# Designing a nanobody against a Bacillaceae group-specific protein

Target, a group-specific protein from Bacillaceae: MKKYHFISRNPNISEYVGSMARWIQDNSDYSYDQVLELFTLRREQIENLFEPYPETIFHDDPAKWAELLATNWGIIQEKELEFA

Starting nanobody (residues numbered sequentially along each chain): QVQLQESGGGLVQAGGSLRLSCAASGHTFFFYIVGWFRQAPGKEREFVGAILWNSGRTSYADSVKDRFTISRDNAKNTVYLEMNNLKPEDTAVYYCAASTDVDARVGGPDGWDYWGQGTQVTVSS

Predicted starting complex, target first:
């Protein structure tokens, strides 16, 4: 299994990013290893997610950011717009 | 980090047209949706319309649906609001806003993460 050290050695960030990758695996045609390779390719976006306020991101479910990035990368389809 | 700046406001006669711009800078790859809002004196900020950042699909408030058009220039990270057949009741400060939430619901100001400072549009009769 590949190891990825793309942002920091903070284990909370690594666990959060792993949860994002798992979500994308479960919701796309990508394997877990393919998702991690994509995270490496898009490392700057992943790193910027945690700057400057990693605490803010940790309050969000990893699925939120995984779905956003996967949608923006074209891996999964956009949702229909809904009015409140 | 992320900044939104509106421009293009001004004075225009009823029946006229005006195009507003919302220039985005910073980490815009996190944007899911960009919206336009407006606020007239003494009123609450109201939704005007929105555009999905990547696909360009749009949605509009009923009051402006046939008169306003939202578009995006991907190369410039800029969203436009083209306003036609303007009426005095369109007089307001216009704001752009952005959300990073794929579950964002249009139609109200709650849930929008970034806001511009606004540009005044005044429609004279």
């Amino acid at each position: 299994m590949k190891k990825y050290h793309f942002i920091s050695r903070n284990p909370n960030i690594s666990e959060y990013v792993g949860s994002m990758a798992r979500w994308i695996q479960d919701n796309s045609d990508y394997s877990y290893d393919q998702v991690l390779e994509l995270f490496t390719l898009r490392r700057e976006q992943i790193e910027n997610l945690f700057e400057p306020y990693p605490e803010t991101i940790f309050h969000d479910d990893p699925a939120k950011w995984a779905e956003l990035l996967a949608t923006n990368w074209g891996i999964i389809q956009e949702k229909e717009l809904e009015f409140a | 980090q992320v900044q939104l700046q509106e421009s293009g406001g001004g004075l225009v006669q009823a029946g006229g047209s005006l195009r507003l711009s919302c220039a985005a800078s910073g980490h815009t790859f996190f944007f899911y949706i960009v919206g336009w809002f407006r606020q007239a004196p003494g009123k609450e900020r109201e939704f005007v319309g929105a555009i999905l950042w990547n696909s360009g699909r749009t949605s509009y408030a009923d009051s402006v649906k046939d008169r306003f058009t939202i578009s995006r220039d991907n190369a410039k990270n800029t969203v436009y609001l083209e306003m036609n057949n303007l009426k005095p009741e369109d007089t307001a400060v216009y704001y752009c806003a952005a959300s990073t939430d794929v579950d964002a619901r249009v139609g109200g100001p709650d849930g929008w993460d970034y806001w511009g400072q606004g540009t005044q549009v005044t429609v004279s009769s």

Every structure and outcome here comes from computer prediction, not from measurement.

## Candidate 1

Q: What happens when the nanobody's Phe31 goes to Thr, Leu52 to Pro, Asp103 to Leu and Arg105 to His?

A: Predicted affinity falls sharply, and no reliable pose emerges. Leu52 in CDR2 rested against target Glu78 and Leu81, while Asp103 in CDR3 formed a salt bridge with target Lys79. Leucine cannot supply that charge, and proline may distort CDR2. The starting sequence remains the working design.

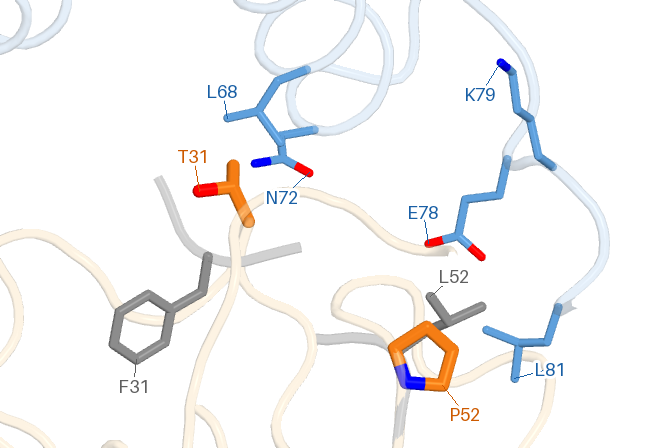
Phe31 to Thr and Leu52 to Pro, overlaid on the earlier pose, with old side chains gray, new ones orange and target Asn72, Glu78 and Leu81 blue. Dashes in these pictures mark polar contacts in a single prediction; the text follows the consensus of the predictions, so the two can differ.

## Candidate 2

Q: How does the binder fare with Phe30 to Ser, Leu52 to Ile, Thr58 to Ile and Gly107 to Thr?

A: It scores below the working design. Phe30 in CDR1 covered target Asn48, Leu49, Trp65 and Leu69, whereas serine only grazes Trp65 and Leu68, probably leaving this oily patch underfilled. Ile52 also loses target Leu81, and neither Ile58 nor Thr107 makes lasting contact.

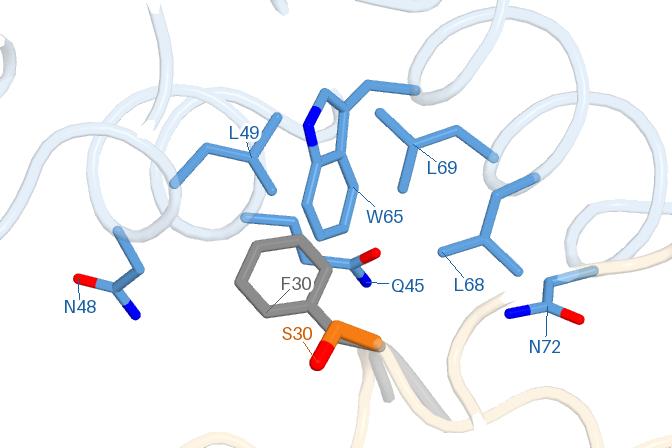
Phe30 to Ser beside target Leu49, Trp65 and Leu69.

## Candidate 3

Q: What follows from Phe29 to Ala, Tyr32 to Leu, Ile33 to Tyr and Ser59 to Pro?

A: The modelled interface deteriorates badly, with no dependable placement. In CDR1, Phe29 lay against target Gln45 and Asn48, and Tyr32 touched target Leu68 while hydrogen-bonding to the Lys79 backbone. Losing both rings and the hydroxyl may remove important anchors.

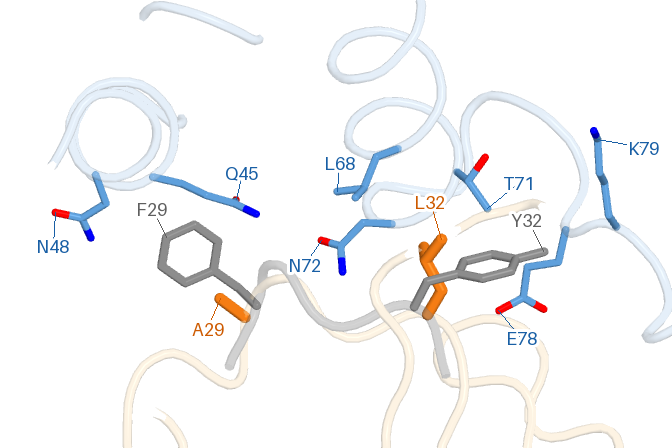
Tyr32 to Leu and Phe29 to Ala near target Gln45, Asn48, Leu68 and Lys79.

## Candidate 4

Q: What about Phe30 to Ile, Ile33 to Val, Asp103 to Tyr and Gly108 to Arg?

A: Predicted binding is greatly improved, and this becomes the working design. Asp103 paired with target Lys79 but sat near the like-charged Glu67. Tyrosine lies against both and hydrogen-bonds to Glu67, plausibly relieving repulsion. Val33 settles against target Leu81 and Arg108 reaches Ala84, while the smaller Ile30 retains only Trp65. The swaps came together, so none takes sole credit.

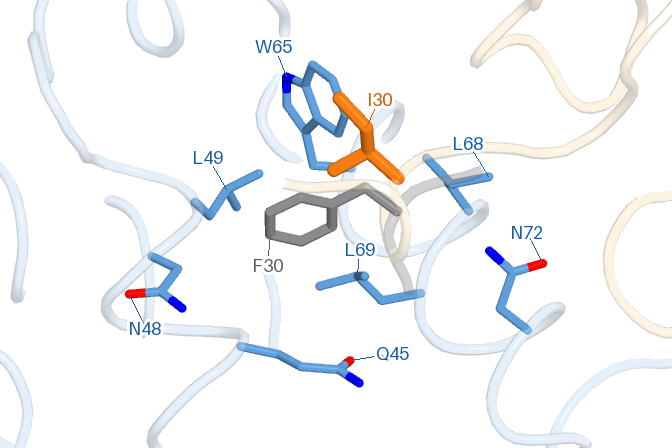
Phe30 to Ile beside target Leu49, Trp65 and Leu69.

## Candidate 5

Q: How do Tyr32 to Arg, Ala50 to Met and Leu52 to Tyr affect the binder?

A: They are predicted to impair binding severely. Arg32 gains a salt bridge to target Glu78 but gives up Leu68. Tyr52 adds a hydrogen bond to the target's Leu81 backbone, and Met50 finds no lasting partner. Elsewhere, hydrogen bonds to target Asn48, Lys64 and Asn72 disappear, suggesting that gains along the target's tail cost fit on its helices.

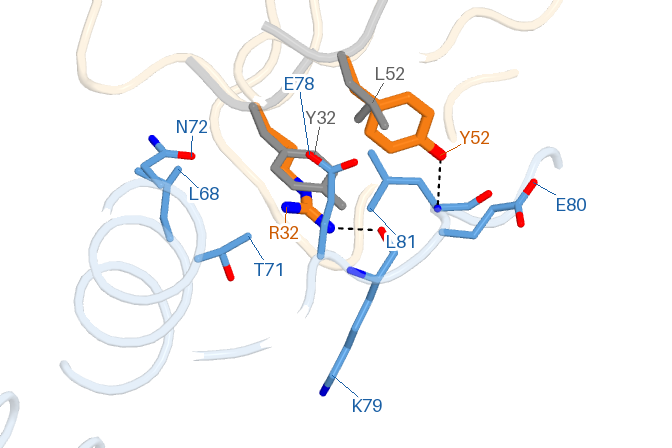
Tyr32 to Arg and Leu52 to Tyr near target Leu68, Glu78 and Leu81.

## Candidate 6

Q: And if Tyr32 to Arg comes with Thr58 to Trp and Arg108 to Leu?

A: The candidate scores far below the working design and has no trustworthy pose. Binder Thr58 only brushed target Leu81, and Arg108 touched Ala84. Losing the Tyr32 ring from target Leu68 is a shared suspect with the previous candidate, though its effect is not isolated.

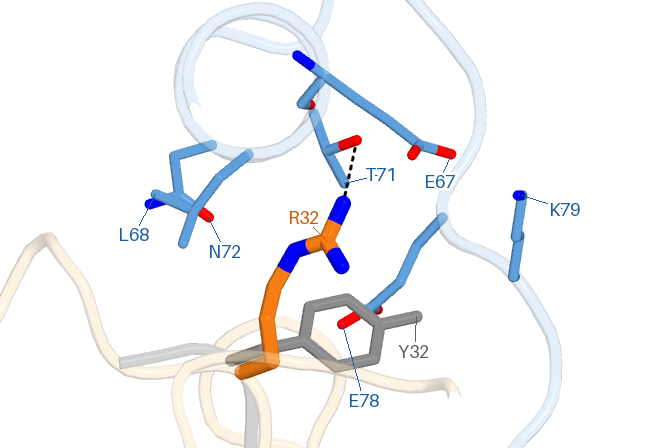
Tyr32 to Arg near target Leu68, Glu78 and Lys79.

## Candidate 7

Q: What comes of Ile30 to Asn, Ser59 to Trp, Val102 to Tyr and Tyr103 to Gln?

A: Predicted affinity drops steeply, and the binder's position becomes uncertain. Val102 in CDR3 nestled among target Glu67, Leu68 and Lys79, where tyrosine may be too large. Gln103 lacks the ring that lay across Glu67 and Lys79, and Asn30 replaces a nonpolar partner of target Trp65.

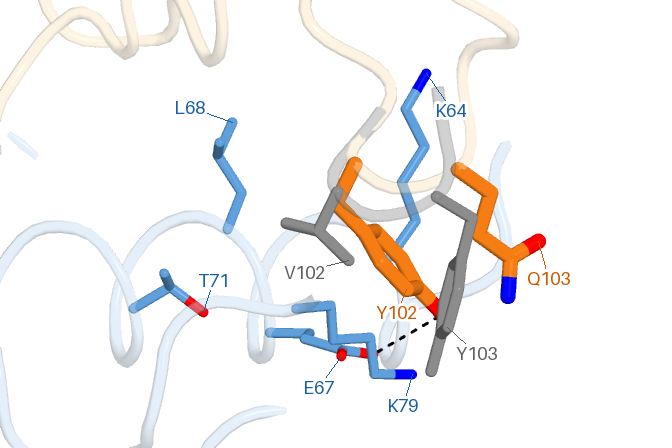
Val102 to Tyr and Tyr103 to Gln near target Glu67, Leu68 and Lys79.

## Candidate 8

Q: What is the effect of Phe29 to Gln, Ile30 to Glu, Ser59 to Tyr and Arg105 to Tyr?

A: Predicted binding is reduced. Tyr59 and Tyr105 add hydrogen bonds along the target's tail, but the salt bridge from Arg105 to target Glu82 goes. Gln29 keeps only target Gln45, and Glu30 puts a charge against Leu49 and Trp65. These CDR1 changes may outweigh the gains.

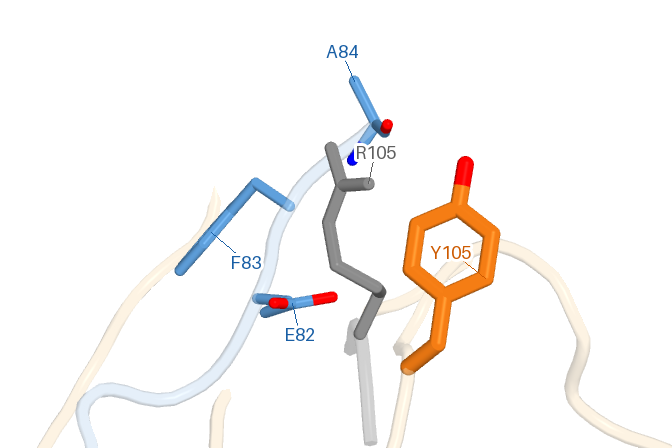
Arg105 to Tyr beside target Glu82, Phe83 and Ala84.

## Candidate 9

Q: Where do Phe31 to Leu, Val106 to Ile and Gly111 to Asp leave the binder?

A: Predicted affinity rises, making this the working design. Ile106 in CDR3 keeps valine's contacts with target Glu82 and Phe83 and also reaches Leu81. It and Gly107 now form backbone hydrogen bonds with Phe83. Leu31 preserves the backbone bond to target Asn72, and Asp111 makes no stable contact. A closer grip on the tail is a plausible explanation.

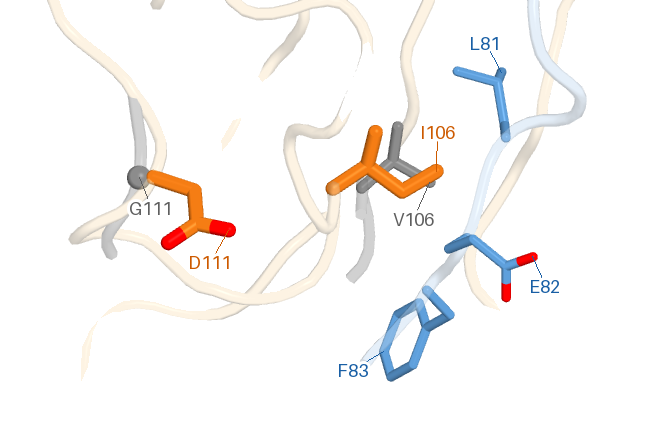
Val106 to Ile and Gly111 to Asp, with target Leu81, Glu82 and Phe83.

## Candidate 10

Q: What do Asn54 to Gly, Thr100 to Gln, Tyr103 to Trp and Arg105 to Pro do?

A: The modelled interface deteriorates sharply, leaving no convincing pose. Binder Asn54, Thr100 and Tyr103 hydrogen-bonded to target Asn72, Lys64 and Glu67, respectively, and these swaps remove or relocate the groups involved. Pro105 may also bend the loop that follows the target's tail.

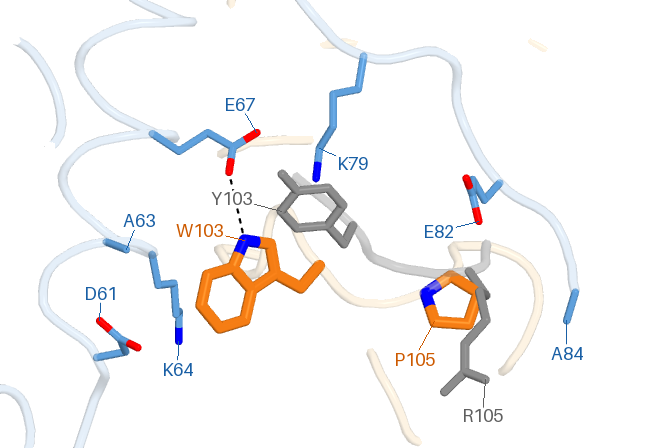
Tyr103 to Trp and Arg105 to Pro near target Glu67, Lys79 and Ala84.

## Candidate 11

Q: How about Arg57 to Tyr, Thr100 to Leu, Val102 to Met and Tyr103 to Arg?

A: Predicted binding is greatly reduced, and no pose is reliable. Arg57 only skimmed target Glu78, so the CDR3 swaps seem likelier causes. Leu100 has no hydroxyl for target Lys64, Met102 may crowd Leu68, and Arg103 brings positive charge near Lys79.

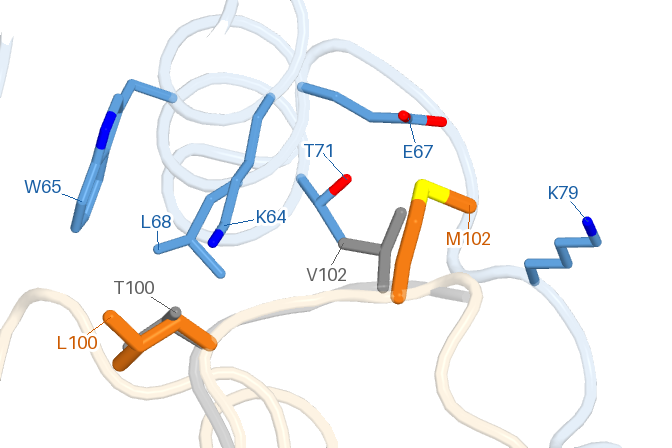
Val102 to Met and Thr100 to Leu near target Lys64, Trp65 and Leu68.

## Candidate 12

Q: What results from Val102 to Thr, Ile106 to Val and Gly107 to Ser?

A: This candidate scores below the working design. Thr102 resembles valine in shape but is more polar, and it loses target Glu67. Val106 gives up target Leu81 and its backbone bond to Phe83. Ser107 adds contact with Phe83, apparently too little to compensate.

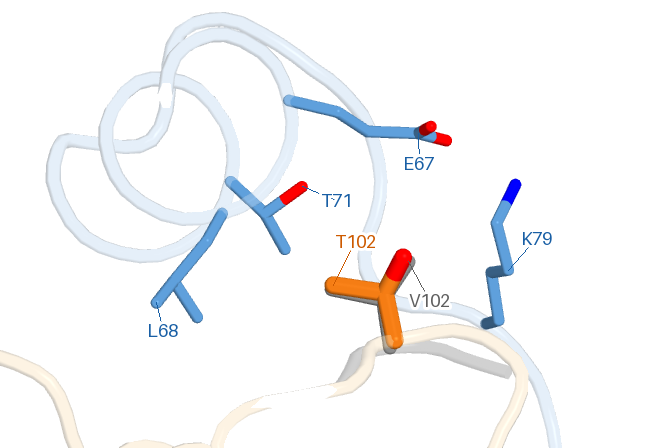
Val102 to Thr among target Glu67, Leu68 and Lys79.

## Candidate 13

Q: What changes with Thr100 to Ile, Asp101 to Glu and Ile106 to Leu?

A: Predicted affinity falls a long way. Ile100 still meets target Trp65 but loses threonine's hydrogen bonds to Lys64. Leu106 keeps its backbone pairing, yet its side chain leaves target Phe83. Glu101, like aspartate, hardly reaches target Lys64. Both the hydroxyl at 100 and the branching at 106 may matter.

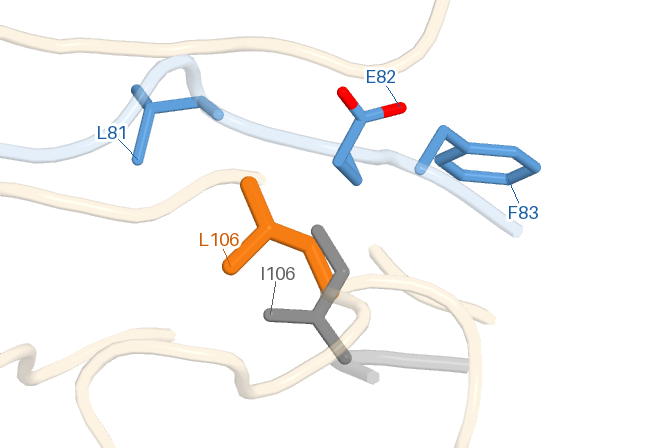
Ile106 to Leu beside target Leu81, Glu82 and Phe83.

## Candidate 14

Q: How does the binder respond to Phe29 to Tyr, Leu31 to Ser and Ser59 to Val?

A: The modelled interface deteriorates. Tyr29 hydrogen-bonds to the target's Gln45 backbone but loses Asn48 and Leu49, perhaps because the hydroxyl shifts the ring. Ser31 keeps the backbone bond to target Asn72, though binder Asn54 loses its own bond there. Val59 gains contact with target Leu81 and Phe83, seemingly without offsetting those losses.

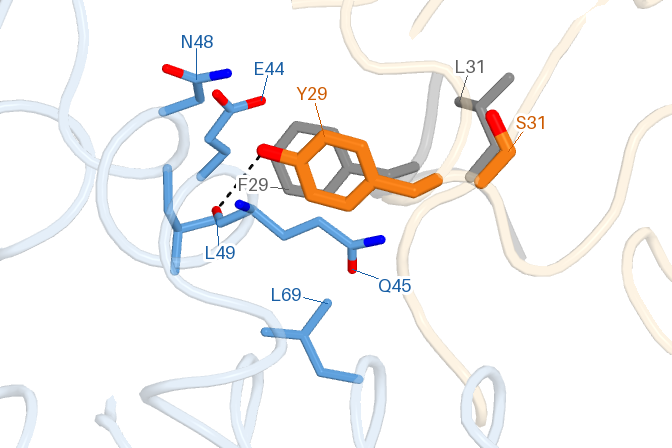
Phe29 to Tyr and Leu31 to Ser near target Gln45, Asn48 and Leu49.

## Candidate 15

Q: What follows Ile30 to Phe, Leu31 to Tyr, Tyr32 to Glu and Arg108 to Met?

A: These swaps are predicted to impair binding greatly, with no credible pose. Phe30 was accommodated in the starting design, so Glu32 is a stronger suspect. It removes the ring from target Leu68 and Thr71 and brings negative charge near Glu78.

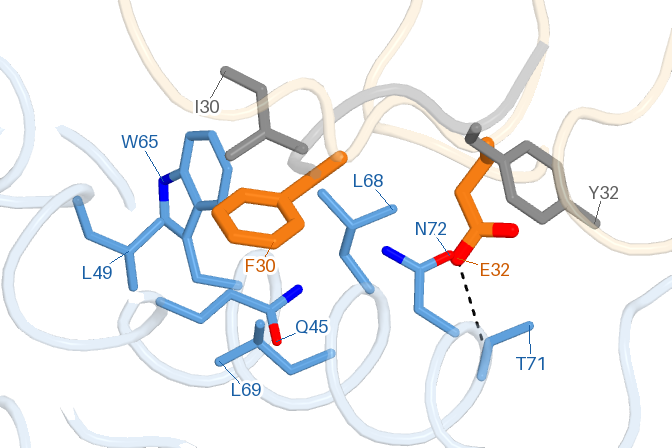
Ile30 to Phe and Tyr32 to Glu near target Trp65, Leu68 and Thr71.

## Candidate 16

Q: What happens with Ile30 to Arg, Leu52 to Ile and Ser55 to Phe?

A: Predicted affinity plunges, and the binder cannot be placed reliably. Arg30 puts a long, charged side chain where isoleucine met target Trp65. Phe55 cannot repeat serine's hydrogen bond to target Glu78, and Ile52 may miss Leu81, as it did in candidate 2.

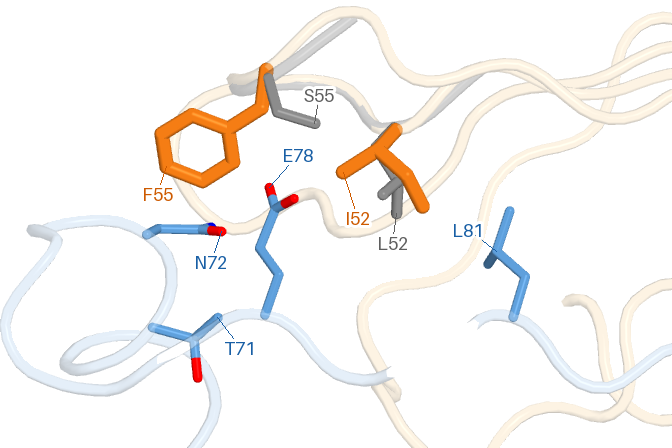
Ser55 to Phe and Leu52 to Ile, overlaid on the earlier pose near target Glu78 and Leu81.

## Candidate 17

Q: What about Tyr32 to Val, Leu52 to Phe, Val102 to Thr and Gly107 to Ile?

A: The result scores far below the working design, without a dependable pose. Binder Tyr32 and Val102 both touched target Leu68, so shrinking one and making the other polar may loosen that spot. Phe52 and Ile107 add bulk beside target Leu81 and Phe83.

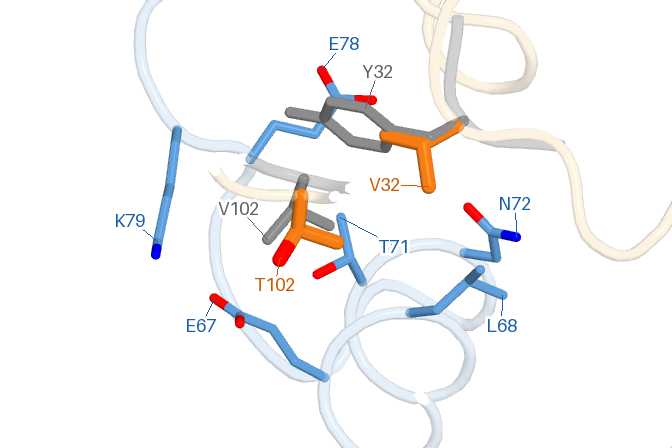
Val102 to Thr and Tyr32 to Val around target Leu68, Thr71 and Lys79.

## Candidate 18

Q: How do Tyr32 to Arg, Asn54 to Thr, Tyr103 to Trp and Gly107 to Ser fare?

A: Predicted binding is much reduced, and the pose is unresolved. Ser107 fitted in candidate 12, which points toward the other swaps. They replace the binder's hydrogen-bond partners for target Lys79, Asn72 and Glu67.

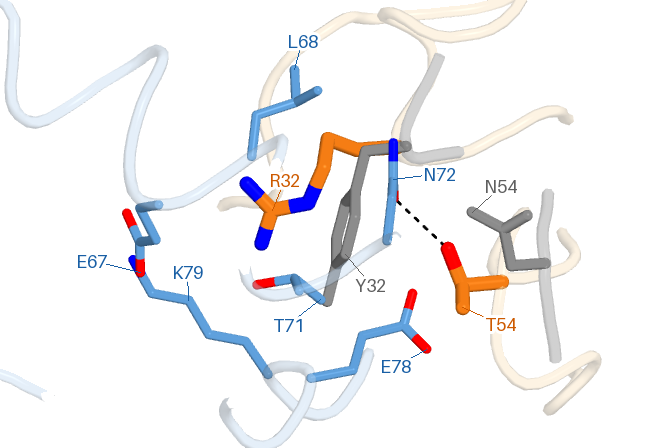
Tyr32 to Arg and Asn54 to Thr near target Leu68, Asn72 and Lys79.

## The best design

Candidate 9 is the best overall, scoring far above the start with a confidently predicted interface. It carries Phe30 to Ile, Phe31 to Leu, Ile33 to Val, Asp103 to Tyr, Val106 to Ile, Gly108 to Arg and Gly111 to Asp.

Final sequence: QVQLQESGGGLVQAGGSLRLSCAASGHTFILYVVGWFRQAPGKEREFVGAILWNSGRTSYADSVKDRFTISRDNAKNTVYLEMNNLKPEDTAVYYCAASTDVYARIGRPDDWDYWGQGTQVTVSS

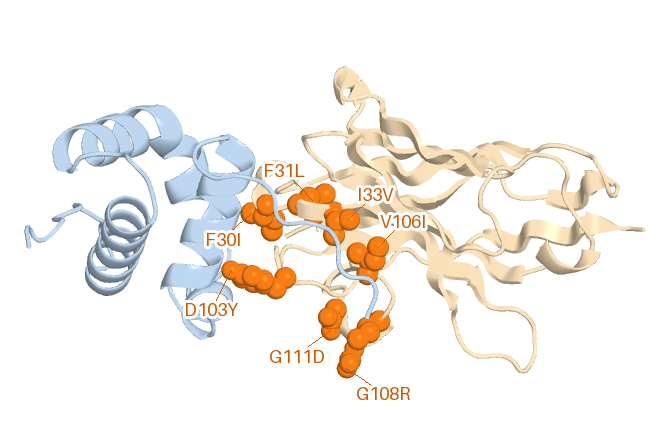
The final complex, with the target pale blue, the binder pale orange and side chains that differ from the start as orange spheres.

## What this target wants

No swap was tested alone, so these preferences are inferred. Along the target's helices, the predictions favor nonpolar binder side chains: Phe29 against Leu49 and Leu69, Ile30 against Trp65, and compact Val102 against Leu68. They also favor well-placed polar groups, with binder Thr100 meeting Lys64, Asn54 meeting Asn72 and Ser55 meeting Glu78 just beyond the helix.

Tyrosine offers a ring and a hydroxyl at binder positions 32 and 103, linking target Leu68 and Glu67, respectively, to Lys79. On the tail, the models prefer binder Leu52 and Ile106 against Leu81, with the backbone of 106 and 107 pairing with target Glu82 and Phe83.

The predictions argue against replacing Tyr32 or Thr100, putting polar or charged residues at 29 or 30, enlarging 102, or adding prolines at contact positions. Extra bonds to the tail did not rescue candidates that lost contacts on the helices.